Biochemist: The target is a VRR-NUC domain-containing protein from Geothermobacter, possibly a single domain of it, and the design is a 74-residue minibinder.

Target sequence: MPVLVIPRSWQSSRRSNSRPVPVRRQNRKIEAATQKAIQEWFAIQKVRCERLNSGALKTDERFVRFGFPGCPDLIVLHRAVGVGFIEVKAPGGRLSREQKEFQTFCRGQGIPHLVARSLEDAIEWWRNHDHGTSRSSLG

Starting binder: QSLLELFFRFIGFFGSVEKIDPKKRTISVKFKDSIFKKYPKLFEKIFKILFGKNVKIEYLKGGRARIYNVDFKR

This is the structural model for those sequences.
Amino acid sequence: MPVLVIPRSWQSSRRSNSRPVPVRRQNRKIEAATQKAIQEWFAIQKVRCERLNSGALKTDERFVRFGFPGCPDLIVLHRAVGVGFIEVKAPGGRLSREQKEFQTFCRGQGIPHLVARSLEDAIEWWRNHDHGTSRSSLG
Amino acid sequence: QSLLELFFRFIGFFGSVEKIDPKKRTISVKFKDSIFKKYPKLFEKIFKILFGKNVKIEYLKGGRARIYNVDFKR
């Protein structure tokens, strides 16, 4: 089957060879790059994918940071799944308590929820994500 | 209409659509239970993404809500 793989502009060898940054700052850099790659991939697929936990909304009824504890990084809207949520994590990164509560909430509702540690995770999830049958067991 | 398809699929996780009124630009929904109370800002954001920034949500008794200022032509 053809694979929809577009991330060849991804070049890890361009990283600095200087000393590593602190783990927390490094994780944020990895997560931001992964999140951007995921958004770009979904745009190519013509699937609406938007930042959900991005601070201020341009809808601007008020200039208020949008977010709640555990808010996922991305929302996917498409008629095939209705809605899906993606939390982006560095390798080895852990969900906070509130993020795990949101994940549990999604599982209880049968809502697609992904913890993506790479673009490949999102691609596999999108292509192989439940066609409506298996994720409603236990939750 | 792709916006309404997305909306029906989204709402199906949480309840059902009771009425769509294009002339009044409203949609009425019934949630399965009080699930929207856990994440009210999530629902507000999703409805604004779907139907426009001017959307307002009125929560009613019995797990119902009415969405106002719906832009059906987005």

What is the site like?

Structural biologist: It is a largely hydrophobic surface, including target strand residues I75, L77, V83 and F85, helix residues F102 and F105, and neighboring loops. The binder covers it with two helices and a loop. All structures and outcomes here are model predictions, so experiments might show something different.

Biochemist: We compare each candidate with the parent, the best design so far. What's the predicted binding outcome of the binder mutation S2D?

Structural biologist: An improvement, so S2D is kept. Neither serine nor aspartate at this position in the first helix touches the target consistently, so the contacts don't explain the gain.

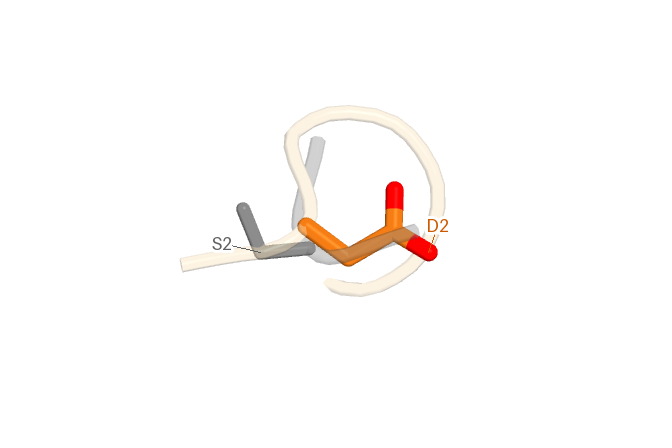
S2D, with no target residue near enough to draw; close-ups show old side chains in gray, new ones in orange and target residues in blue. These views use one predicted model apiece and draw its polar contacts as dashes; the discussion ignores those that don't recur across predictions.

Biochemist: Does D2L make this binder stickier?

Structural biologist: Yes, it is predicted to be stickier, and it becomes the parent. Unlike aspartate, leucine rests against target R79, and binder F13 also gains contact with target Q109. The hydrocarbon part of arginine plausibly gives leucine a useful surface.

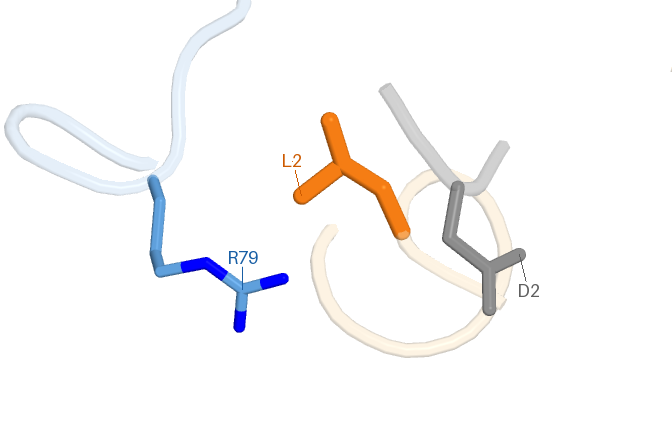
D2L beside target R79.

Biochemist: True or false: L2Q+K48R would cost the binder some binding.

Structural biologist: True, the predicted loss is large. Glutamine only grazes target R79, and binder F13 trades target Q109 for V83. Binder position 48, in the second helix, has no lasting target contact either way. Losing the leucine packing may matter, but the two mutations' effects aren't separated.

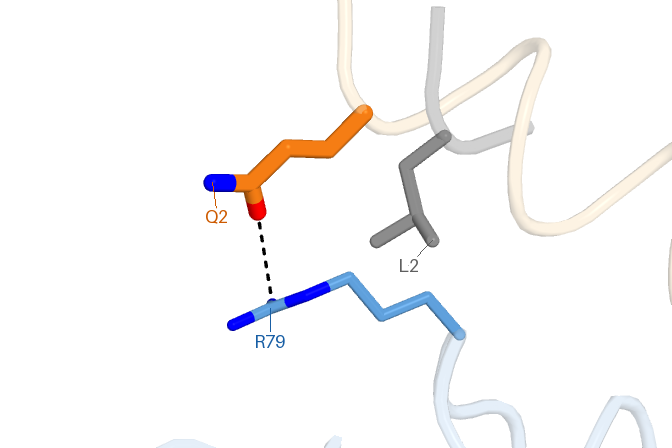
L2Q beside target R79.

Biochemist: Does the F10L candidate outperform the parent?

Structural biologist: No, it is predicted to underperform badly. This first-helix position still touches target V83, but the pose shifts: binder L6 loses target G82, and binder F13 and F14 lose target Q109. A large ring may be needed to seat the helix.

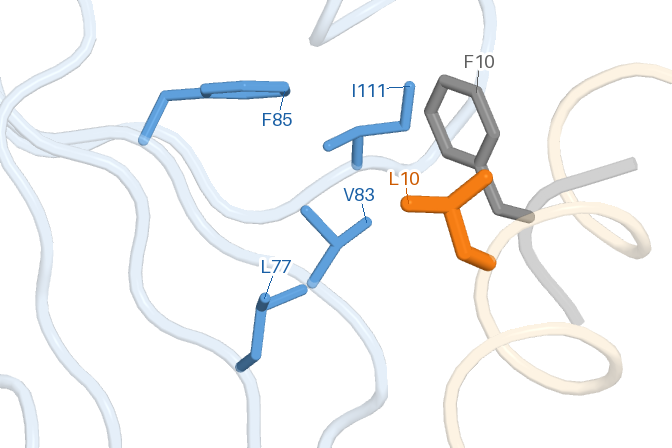
F10L among target L77, V83, F85 and I111.

Biochemist: What's the verdict on L6F?

Structural biologist: Unfavorable, with far weaker predicted binding. In the parent, L6 lies against target L77 and G82, whereas the candidate has no reliable placement. The ring may be too bulky, though there are no new contacts to check that against.

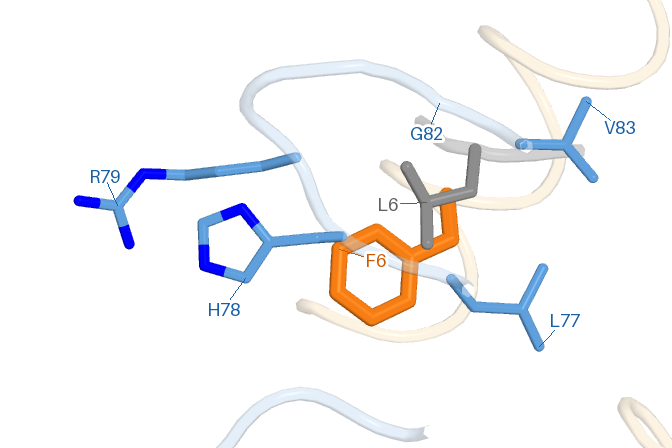
L6F near target L77, H78 and G82.

Biochemist: Is the L6N version a better binder than the parent?

Structural biologist: No, it is predicted to be much poorer. Again the model cannot place it confidently. Asparagine is close to leucine in size but polar, which suggests that the contact with target L77 needs hydrophobic character.

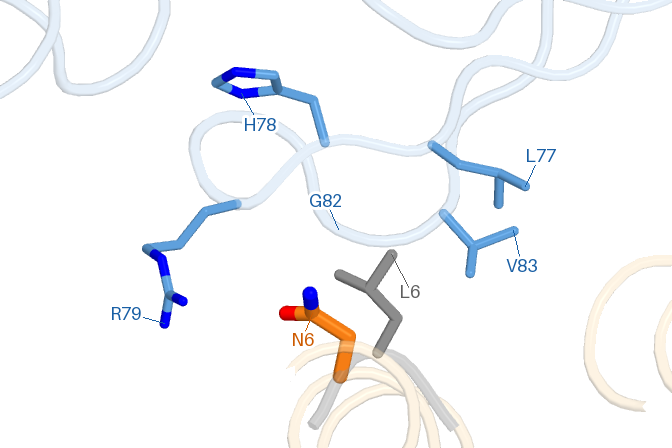
L6N laid onto the parent's pose, near target L77, H78 and G82.

Biochemist: What's the binding outcome of F10W+F13H?

Structural biologist: A predicted improvement, and both mutations are carried forward. W10 keeps target V83 and also reaches F85 and I111. Where F13 lay against target Q109, G110 and I111, H13 retains I111 and hydrogen-bonds to the Q109 backbone. Broader hydrophobic coverage and the new bond could both help, so neither mutation gets sole credit.

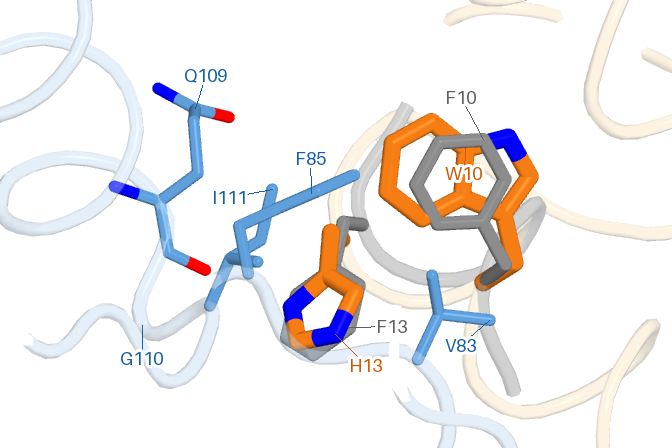
F10W+F13H with target V83, F85, Q109, G110 and I111.

Biochemist: Does F14G make the binder stickier?

Structural biologist: No, far less sticky in the model. F14, on the first helix, nestles against target F105, Q109 and I111, and glycine keeps none of that. Its flexibility may also weaken the helix.

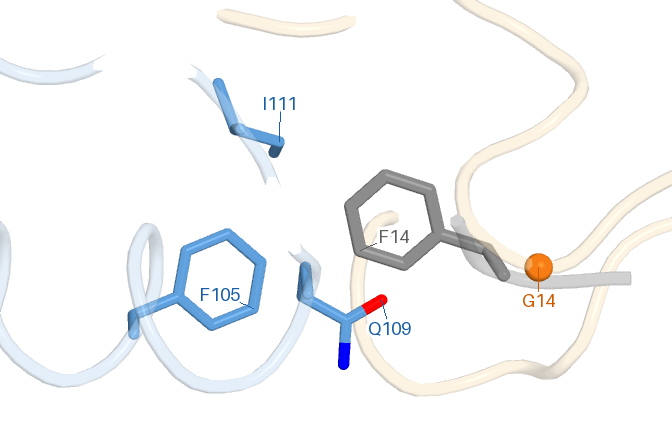
F14G facing target F105, Q109 and I111.

Biochemist: True or false: H13T would cost some binding.

Structural biologist: True, much of the predicted binding is lost. Threonine merely brushes target Q109, without histidine's backbone hydrogen bond or I111 contact, so it is probably too short. Elsewhere, binder I49 gains target L77, while binder R9 loses target G82.

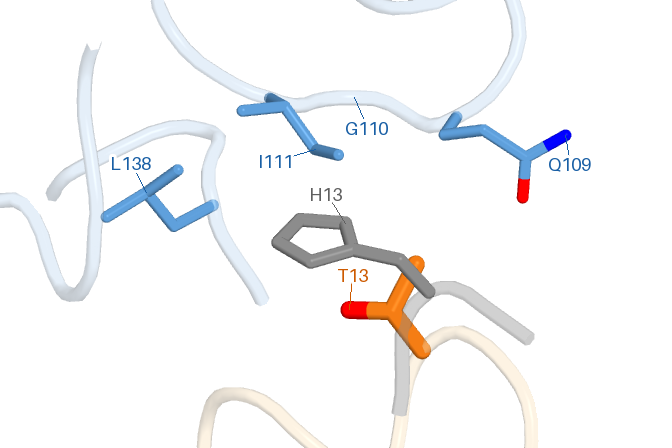
H13T near target Q109, G110 and I111.

Biochemist: Does K45M outperform the parent?

Structural biologist: No, they are predicted to perform alike, so K45 stays. This second-helix lysine already lies along target L52 and F66, presumably using its hydrocarbon stem. Methionine keeps both and adds target F68, to no clear benefit.

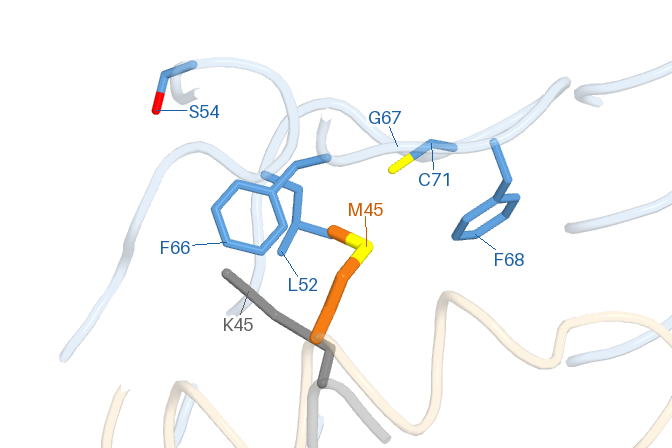
K45M with target L52, F66 and F68.

Biochemist: What's the verdict on L6K?

Structural biologist: Unfavorable, with much weaker computed binding. Lysine keeps target H78 but gives up L77 and G82, and binder R9 loses its hydrogen bond to the target R79 backbone. Binder I49 and L50 pick up target L77, apparently without compensating. A charge seems ill suited here.

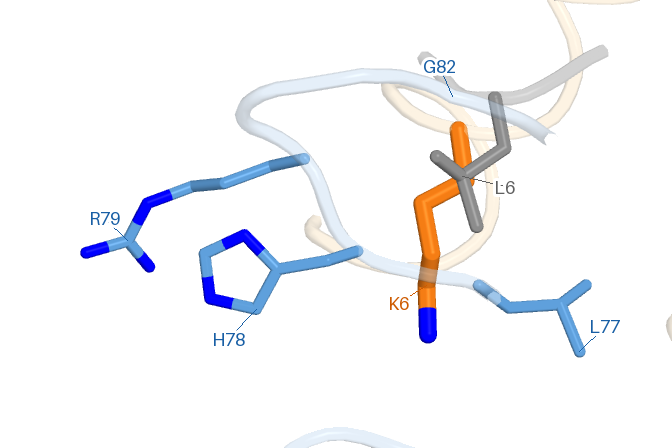
L6K near target L77, H78, R79 and G82.

Biochemist: Is the L42F version a better binder?

Structural biologist: No, the model makes it far poorer. L42, in the second helix, sits among target F68, F85 and F102. Phenylalanine adds target F105, but binder W10 loses target F85 and I111. The larger ring may gain its contact at the expense of the neighboring fit.

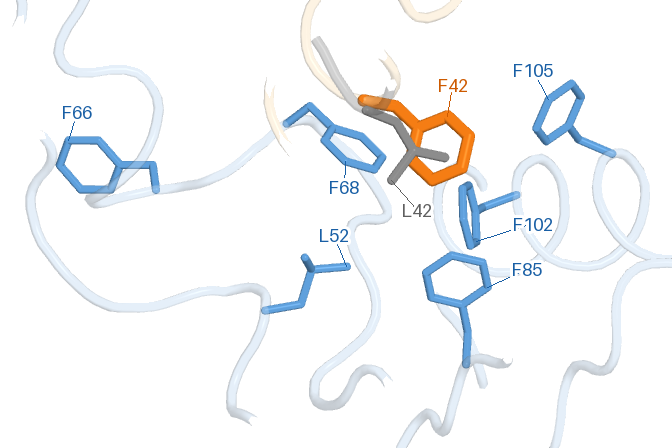
L42F among target F68, F85, F102 and F105.

Biochemist: What's the outcome of I49Q?

Structural biologist: A large reduction in predicted binding. This second-helix isoleucine touches target I75. Glutamine instead meets target L77, makes a backbone hydrogen bond with target R48 and hydrogen-bonds to target E50. Those bonds may not repay the cost of taking a polar group out of water and losing the I75 contact.

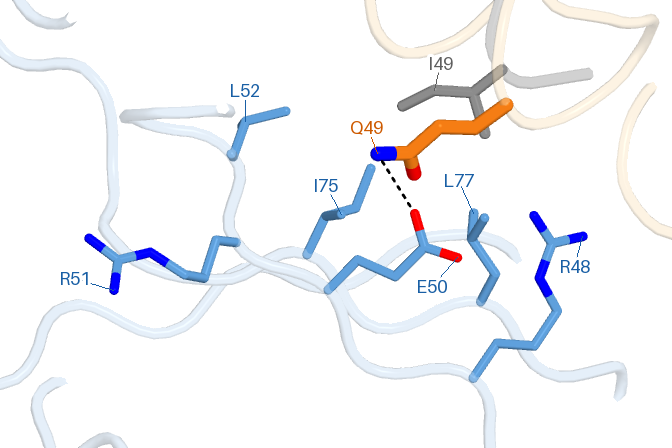
I49Q with target R48, E50, I75 and L77.

Biochemist: Does R9A make the binder stickier?

Structural biologist: No, it is expected to be far less sticky. From the first helix, R9 hydrogen-bonds to the backbone of target R79 and V81 and lies against V81 and G82. Alanine keeps none of this, and binder W10 loses target F85 and I111, suggesting that arginine also steadies its neighbor.

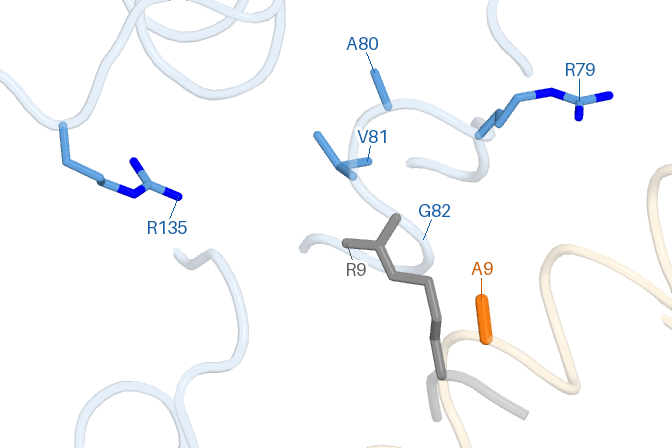
R9A beside target R79, A80, V81 and G82.

Biochemist: True or false: Y39L would cost some binding.

Structural biologist: True, predicted binding falls. Both residues reach target F68, F102 and F105 from the binder's loop, but only tyrosine hydrogen-bonds to the F102 backbone. That bond, or the fit between aromatic rings, probably accounts for the difference.

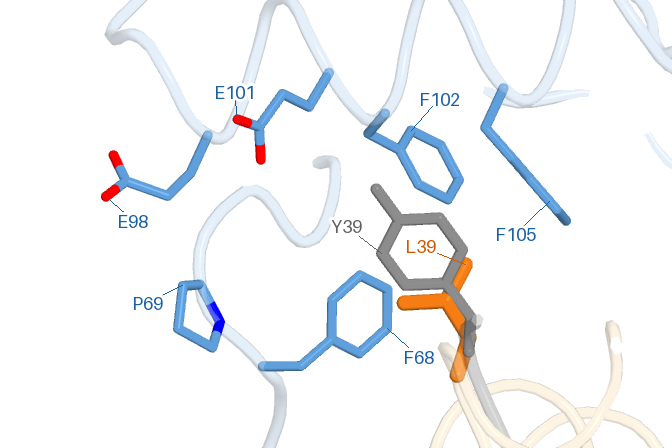
Y39L among target F68, F102 and F105.

Biochemist: Does R9F+L42M outperform the parent?

Structural biologist: No, it falls far short in the prediction. F9 still touches target V81 and G82 but cannot supply arginine's hydrogen bonds. M42 keeps target F68 and F102 and exchanges F85 for F105. Either mutation, or both, could be responsible.

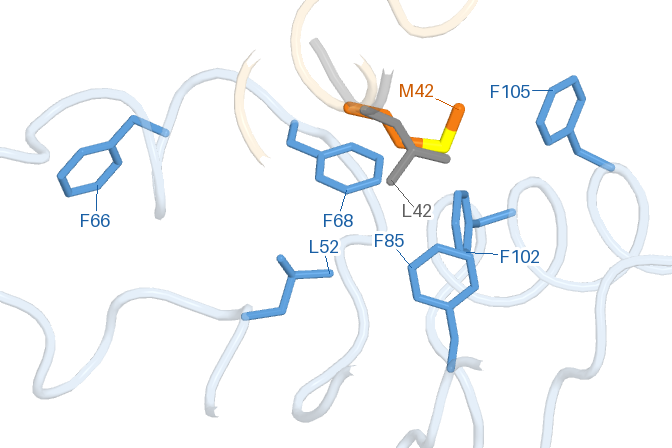
L42M among target F68, F85, F102 and F105.

Biochemist: What's the verdict on I46M+I49N?

Structural biologist: Unfavorable, with far weaker predicted binding and no trustworthy pose. In the parent's second helix, I46 lightly touches target I75, V83 and F85, while I49 rests on target I75. Changing shape and adding polarity may spoil this hydrophobic face, but the blame can't be divided.

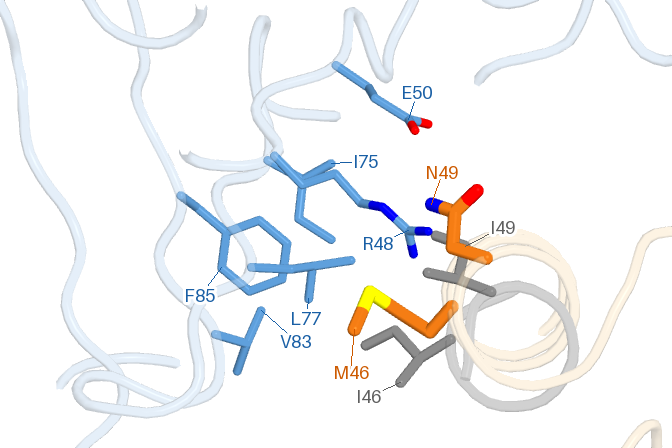
I46M+I49N near target I75, L77, V83 and F85.

Biochemist: Is the L2I version a better binder?

Structural biologist: No, they're predicted to be on par, and L2 stays. Both side chains lean on target R79, so this contact seems tolerant of different branching.

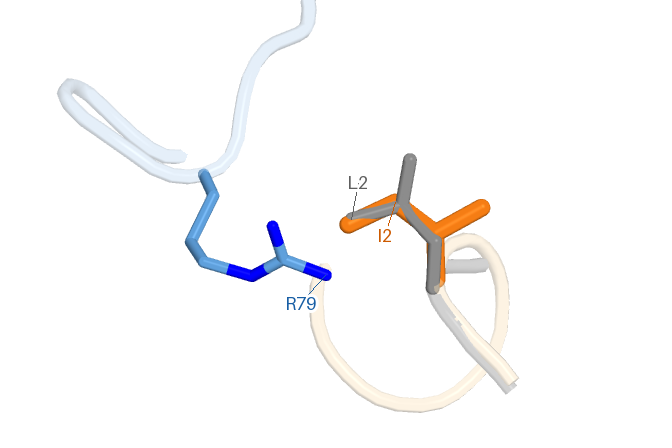
L2I beside target R79.

Biochemist: What's the binding outcome of L42R?

Structural biologist: A large predicted reduction, and the model finds no dependable arrangement. Leucine's partners, target F68, F85 and F102, form a nonpolar pocket that probably cannot accommodate a long, charged side chain.

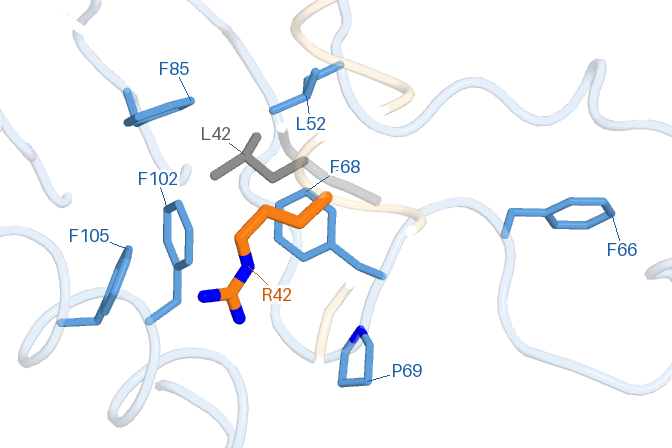
L42R near target F68, F85 and F102.

Biochemist: Which design is best overall?

Structural biologist: The one carrying S2L+F10W+F13H relative to the start. It is predicted to bind far better than the starting design, with a confidently modelled interface.

Final binder: QLLLELFFRWIGHFGSVEKIDPKKRTISVKFKDSIFKKYPKLFEKIFKILFGKNVKIEYLKGGRARIYNVDFKR

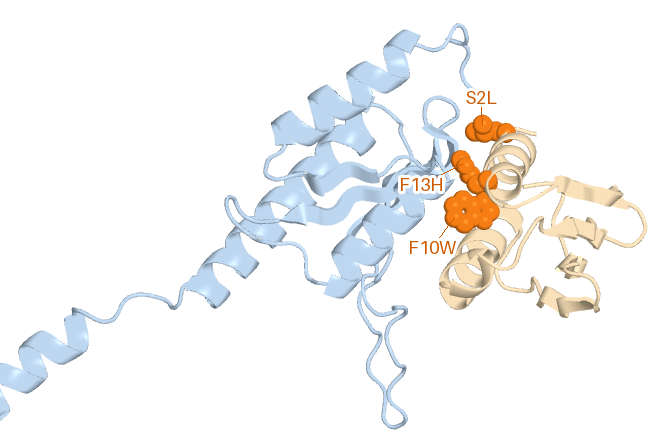
The final complex, with the target pale blue, the binder pale orange and side chains that differ from the start as orange spheres.

Biochemist: So what does this target want from a binder?

Structural biologist: The predictions favor closely fitted hydrophobic side chains, supported by hydrogen bonds to the target's backbone. On the binder's first helix, that means leucine or isoleucine at position 2 against target R79, leucine at 6 against target L77, a large aromatic at 10 over target V83, and phenylalanine at 14 against target F105 and I111. On the second helix, they favor leucine at 42 in the aromatic pocket and isoleucine at 49 on target I75, while 45 accepts lysine or methionine. Binder R9, H13 and Y39 supply the bonds to the backbone, with H13 and W10 favored as a pair.

They argue against removing those bonds, shrinking binder positions 10 or 14, putting phenylalanine at 6 or 42, or placing polar or charged groups at 6, 42 or 49. An extra contact is no guarantee of better predicted binding, especially when neighboring residues lose theirs.